Editing a minibinder against a Pediococcus ethanolidurans ASCH domain-containing protein

Target sequence: MTVMKAITISEPWASLISFGKKRIETRTWKTSYRGTLYIHAGRHVDKNWLHEQRRLVSPTDIPSSHPGFILARCELIDCCEMTSDFIQKVKQNNFEFQTGVYELGRYAWILRNVQTLAVPVECKGHLRVWNIPAELSKEIEAENDK

Starting binder: MSKEMKDVIESISAVYEVSRLVLEEDYEFLKEEMPGKSDKELANLLKRIAEAYERGEDADVDFSSQ

Folding the sequences together gives this model.
Amino acid sequence: MTVMKAITISEPWASLISFGKKRIETRTWKTSYRGTLYIHAGRHVDKNWLHEQRRLVSPTDIPSSHPGFILARCELIDCCEMTSDFIQKVKQNNFEFQTGVYELGRYAWILRNVQTLAVPVECKGHLRVWNIPAELSKEIEAENDK
Amino acid sequence: MSKEMKDVIESISAVYEVSRLVLEEDYEFLKEEMPGKSDKELANLLKRIAEAYERGEDADVDFSSQ
Repeated sequence: MTVMKAITISEPWASLISFGKKRIETRTWKTSYRGTLYIHAGRHVDKNWLHEQRRLVSPTDIPSSHPGFILARCELIDCCEMTSDFIQKVKQNNFEFQTGVYELGRYAWILRNVQTLAVPVECKGHLRVWNIPAELSKEIEAENDK
Repeated sequence: MSKEMKDVIESISAVYEVSRLVLEEDYEFLKEEMPGKSDKELANLLKRIAEAYERGEDADVDFSSQ
């Protein structure tokens, strides 16, 4: 059994990733990790952002909400420093551009193959890329991997 | 963010060679996720995180409060 790694993301952005609407996470920091990455929703829900962006994000984009749960898993295939060319390309996808922070010197985490968990698992969040405790890893496998 | 916290972040940044901007992002995120924590508690968490990052380890920061 490999160690399951996760990242904690505030709502609604964690759910936007979980349901396949957002495919780039943006951070001030980078990681050398590549492979399966679990998406954990923080407990904070940015209601002001949701109100301000209500023309962009409809209720159907987020069919369910589970703050404080591991929601999904995906593949982290790249983590790259943002360049002017990169930012210009992302601007062509208004949804992606408006759901992240795109500035020179920040890092784009490229996510692919998102799989929403059939059974989200409640757990405490952490900063950075963190290891899911072994007992929770077994729970995720039992509920979502047969 | 208070001047005291900015000074703490600058000190951590210098000791552990972690960008001040990264630490400020961490602070704001922790503050949102742990609204019951004092700045003293958050400063201790930031130091523990910087120490773990320097070792190439995950930081074990508990988001137990709402």

All structures and binding effects described here are computed, not measured.

1. D26W+F29H+F63S edits the starting binder, our first reference (the best design so far). All three original residues pack against target L127; D26 also forms a salt bridge with target R128, while F29 touches target T8 and F63 target G125 and H126. Predicted binding is sharply reduced. No reliable pose emerges, plausibly because a charge pair and hydrophobic cover disappear together.

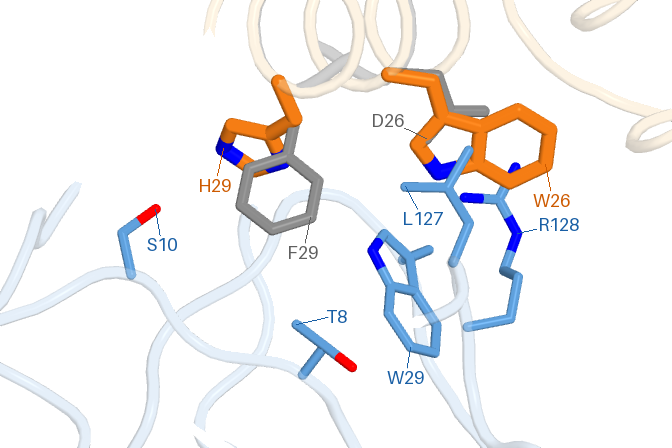
F29H and D26W overlaid on the reference pose near target T8, L127 and R128, with old side chains gray, new ones orange and target residues blue. The close-ups each come from a single predicted structure, whose polar contacts are dashed; some don't hold up in repeat predictions, and the text doesn't count them.

2. In I12L+L21E+V61I, binder I12 has no steady target contact, L21 grazes target T28, and V61 brushes target G125 and H126. The variant scores below the reference. Its placement is uncertain; a charge replacing leucine might disturb helix 2, but no edit is isolated.

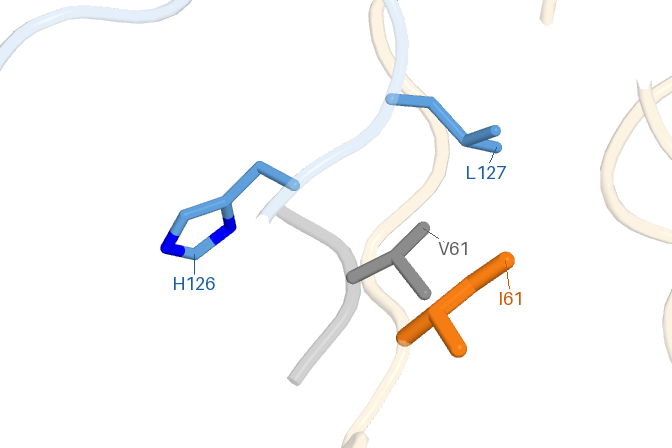
V61I beside target H126 and L127.

3. V22Q+D26T+E33Y+F63N changes binder D26 and F63 again, along with V22, which rests against target T28 and W29, and E33, which hydrogen-bonds to the backbone of target R43 and H44. It ranks far worse, with no dependable pose. Polar replacements at two hydrophobic contacts may contribute.

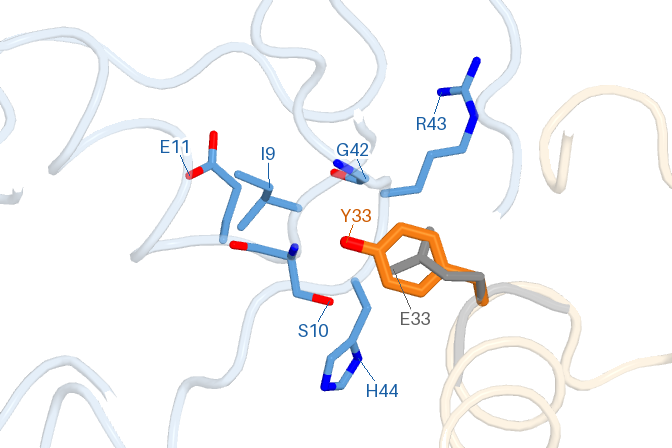
E33Y overlaid on the reference pose near target G42, R43 and H44.

4. V22M+D26V+E33T+D58W replaces three of those same contact residues, plus binder D58, which just reaches target N131. It underperforms badly in silico. The model cannot place it reliably, perhaps because the carboxylates facing target R128 and the R43–H44 backbone are both gone.

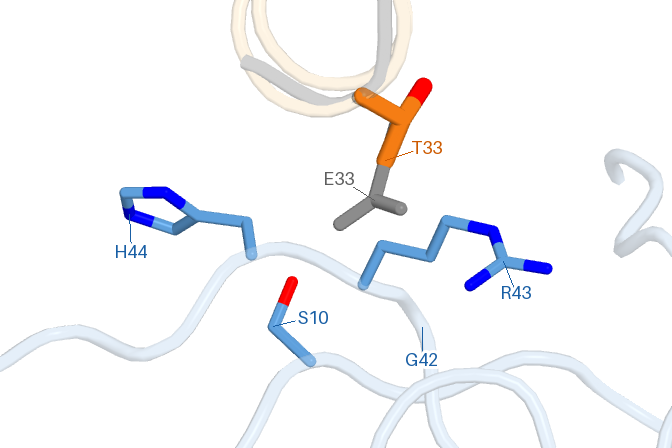
E33T overlaid on the reference pose near target S10, R43 and H44.

5. D26G+E32R+V61S alters the binder's partner for target R128, its E32 contact with target H44, and its lightly engaged V61. The combination is predicted to destabilize the complex greatly. No clear pose results; glycine cannot form the salt bridge and may also loosen helix 2.

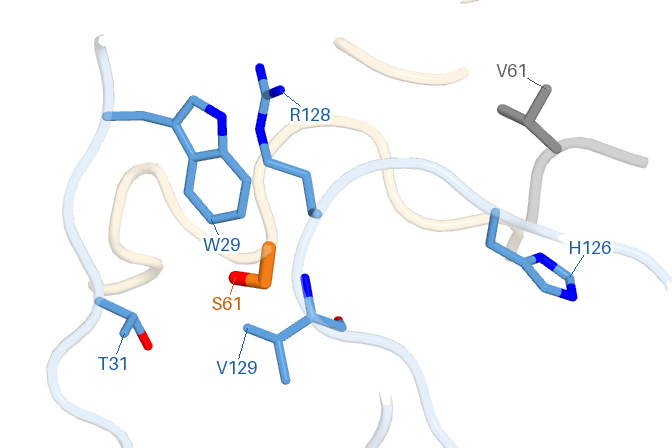
V61S overlaid on the reference pose, with target H126, R128 and V129.

6. I49Y changes a single helix 3 residue that packs against target L127. Predicted binding is improved, and this becomes the reference. Tyrosine touches the same leucine, so its broader ring probably fills the space around that hydrophobic side chain better.

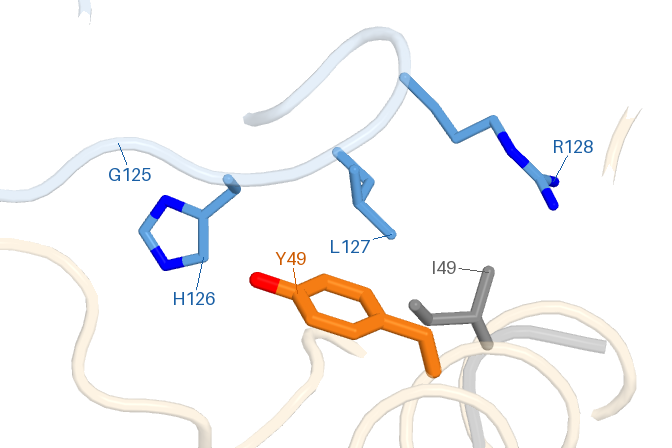
I49Y beside target H126, L127 and R128.

7. E32K reverses the charge of a binder residue that now hydrogen-bonds to target S10 and leans on target H44. Predicted binding is essentially unchanged, so the reference stays. Lysine keeps the H44 contact but not the hydrogen bond; the pose shifts, and binder Y53 loses its bond to the target L127 backbone. An acid appears dispensable here.

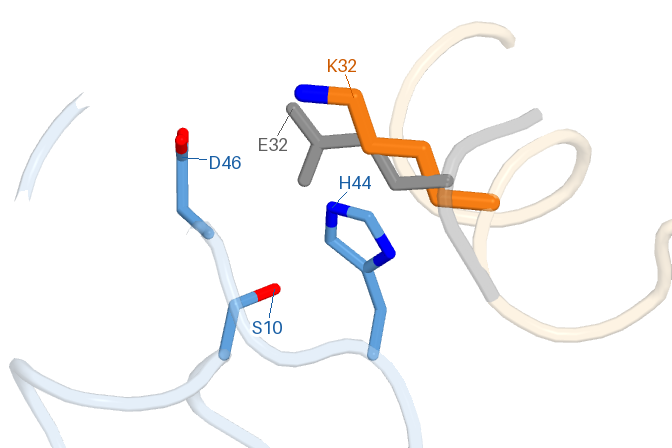
E32K with target S10, H44 and D46.

8. E32K+D58E+V61I+S64D combines that reversal with three loop edits. Beforehand, D58 grazes target N131, V61 grazes target K124 and H126, and S64 packs against that same K124. The variant outperforms the reference in silico, and all four edits carry forward. E58 forms a salt bridge with target K5 and touches target N131, while D64 pairs with target K124. These charge pairs are the likeliest explanation, since E32K alone is neutral and I61 makes little contact.

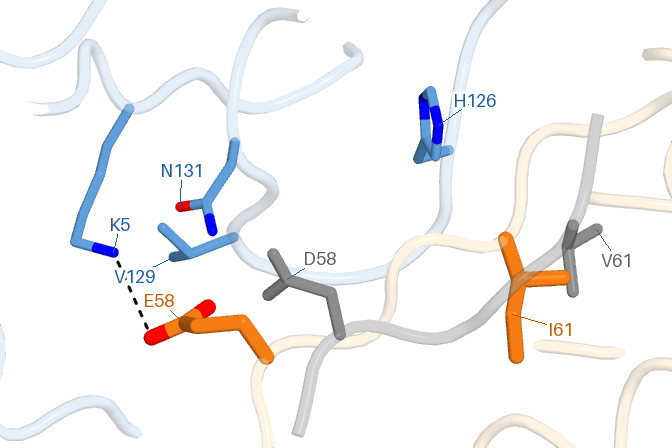
D58E and V61I near target K5, H126 and N131, with the old binder overlaid on the new pose.

9. I12L+Y53D edits a noncontacting helix 1 position and binder Y53, which bonds to the target L127 backbone and lies against target R128. It ranks better and becomes the reference. D53 keeps the R128 packing and adds a salt bridge, while L12 stays out of contact. A second acid near this arginine plausibly outweighs the lost hydrogen bond, though Y53D is not tested alone.

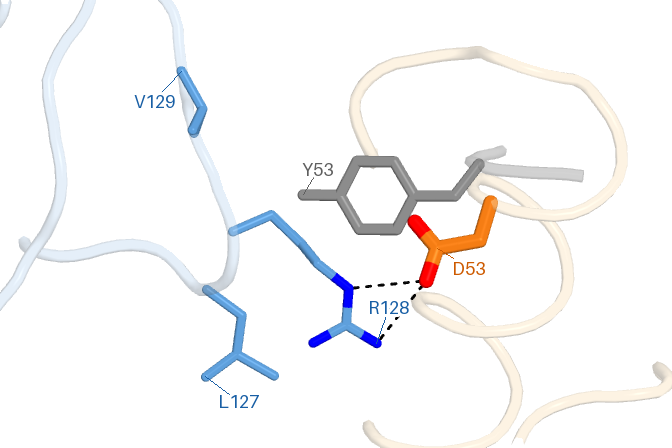
Y53D beside target L127, R128 and V129.

10. D26L+E58S removes two binder acids: D26, at target L127 and R128, and E58, which now touches target W130 and hydrogen-bonds to target N131. The variant scores far below the reference. L26 only skims target L127, and S58 target V129. Binder D53 also loses its R128 packing, suggesting a weakened hold on the arginine that new hydrogen bonds elsewhere cannot offset.

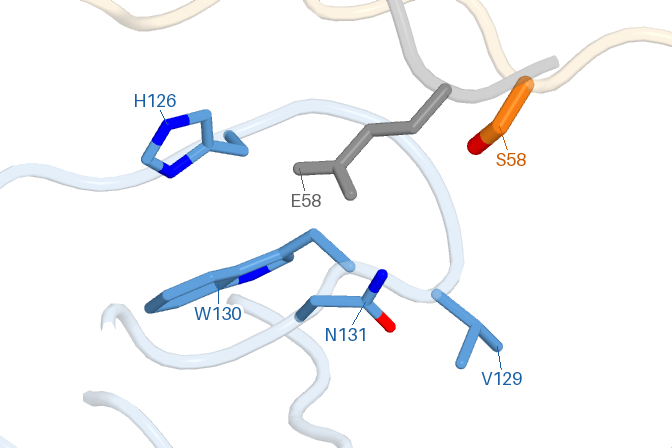
E58S with target V129, W130 and N131.

11. E33D+E58D+I61N shortens the glutamates bonded to the target R43–H44 backbone and target N131, and replaces I61, whose backbone bonds to target H126. Predicted binding is greatly reduced. D33 retains only the R43 bond, D58 pairs with target K5, and N61 touches target P133. Binder F63 loses its backbone bond to target G125, so shorter reach and a rearranged loop may both matter.

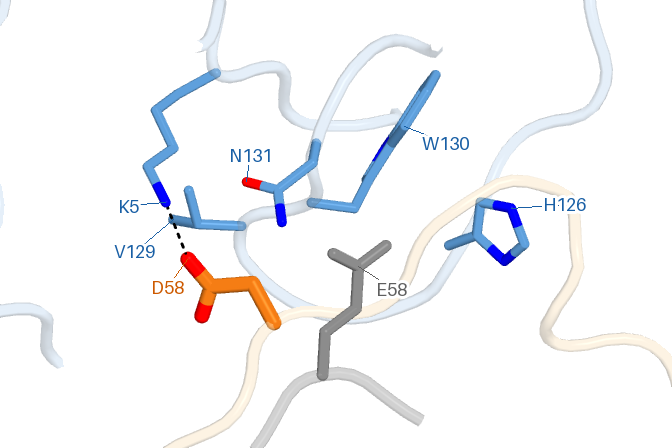
E58D with target K5, V129 and N131.

12. E25M+Y49L replaces binder E25, which hydrogen-bonds to target T28 and pairs with target R106, and Y49, which now bonds to the target L127 backbone besides packing there. The pair is predicted to destabilize the complex severely. No trustworthy pose remains, perhaps because neither new side chain can supply those polar interactions.

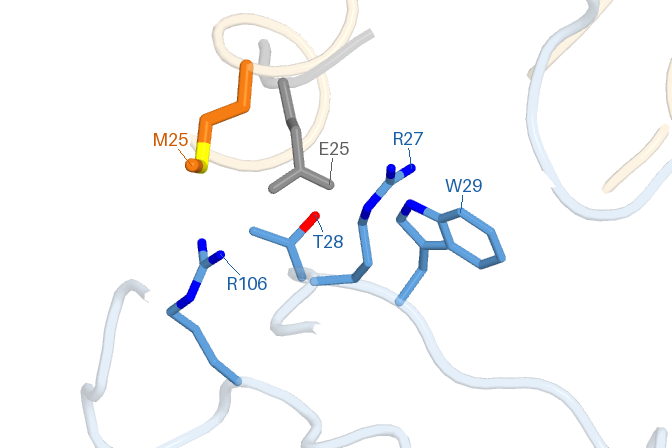
E25M near target T28 and R106.

13. E25R+Y49L puts a positive charge at the position facing target T28 and R106, again with leucine replacing the tyrosine at target L127. It too ranks far worse and has no settled placement. Repulsion from R106 is plausible, but the shared Y49L could account for both results.

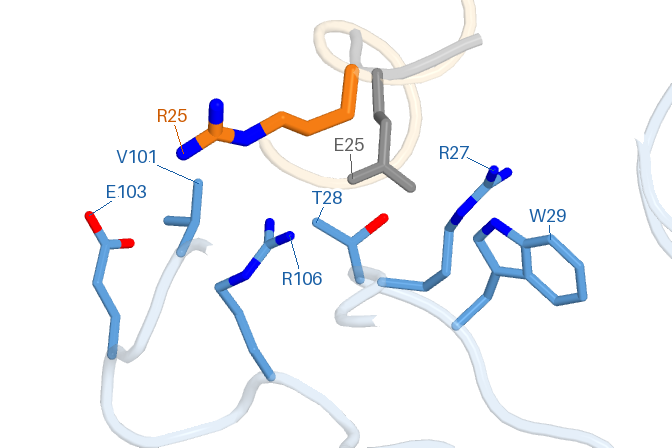
E25R near target T28, E103 and R106.

14. E33K+E58K+F63L+D64Y changes the acids contacting target R43–H44, N131 and K124, plus the phenylalanine lying against target T8 and G125–L127. The variant underperforms by a wide margin in silico. Without a reliable pose, one can only suspect that added lysines suit this basic surface poorly.

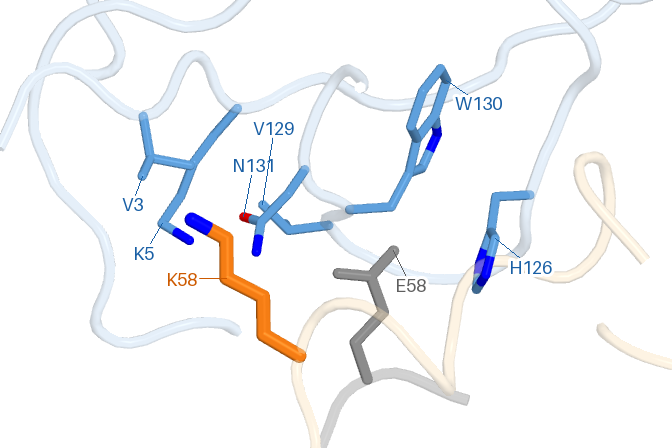
E58K overlaid on the reference pose near target K5, W130 and N131.

15. E28R+M34L+E54H edits three binder positions lacking steady target contacts. It scores above the reference and replaces it. The new residues make no steady contact either, while binder E58 regains its salt bridge with target K5 and gives up target W130 and the N131 backbone. The contacts do not clearly explain the gain.

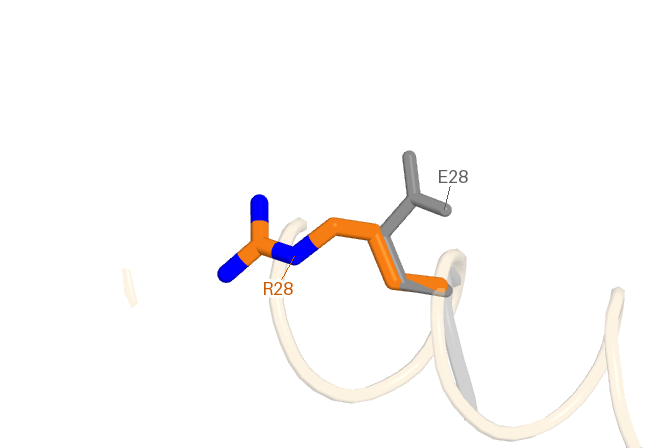
E28R, with no target residue near enough to draw.

16. D26N+Y49F removes the charge that pairs with target R128 and the hydroxyl of the tyrosine bonded to the target L127 backbone. Predicted binding is strongly reduced, and the reference stands. N26 merely brushes target W29 and L127; F49 packs against target L127 and R128 without the hydrogen bond, and binder E58 loses target K5. Since side-chain shapes change little, the charge, the hydroxyl or both probably matter.

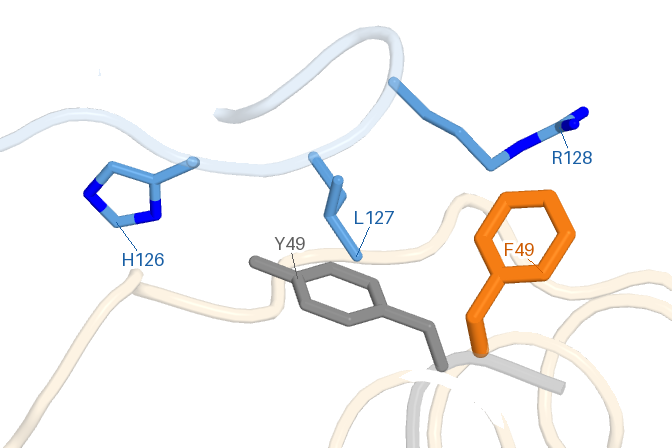
Y49F beside target H126, L127 and R128.

The best design is variant 15, carrying I12L+E28R+E32K+M34L+I49Y+Y53D+E54H+D58E+V61I+S64D. It ranks far better than the start, with a confidently predicted interface.

Final binder: MSKEMKDVIESLSAVYEVSRLVLEEDYRFLKKELPGKSDKELANLLKRYAEADHRGEEADIDFDSQ

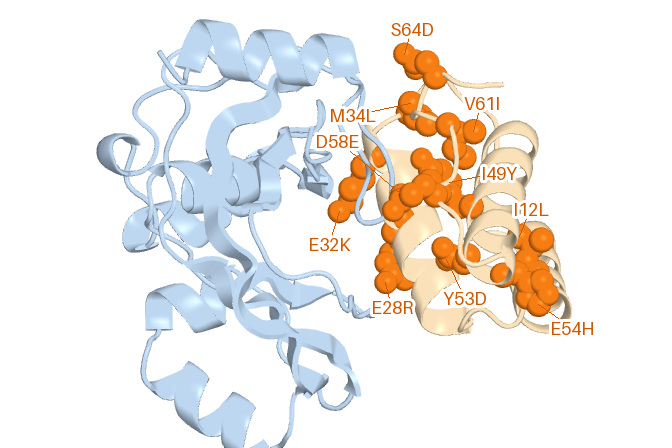
The final complex, with the target pale blue, the binder pale orange and side chains that differ from the start as orange spheres.

The predictions favor a binder that surrounds target L127 with hydrophobic side chains: F29, L30, F63 and Y49, whose tyrosine is the only gain traced to a single edit. Around that patch they favor acids facing the target's basic residues, with binder D26 and D53 at R128, E25 at R106, E58 at K5 and D64 at K124. Binder V22 adds compact packing against target T28 and W29, and E33 has the length to reach the backbone of both target R43 and H44. Binder position 32 accepts either glutamate or lysine.

The predictions argue against removing or reversing the interface acids at binder positions 25, 26, 33 and 58, shortening E33, or giving up Y49 or F63. Every variant that changes D26 ranks far worse, but all these losses come from combined edits, so each position's share remains uncertain.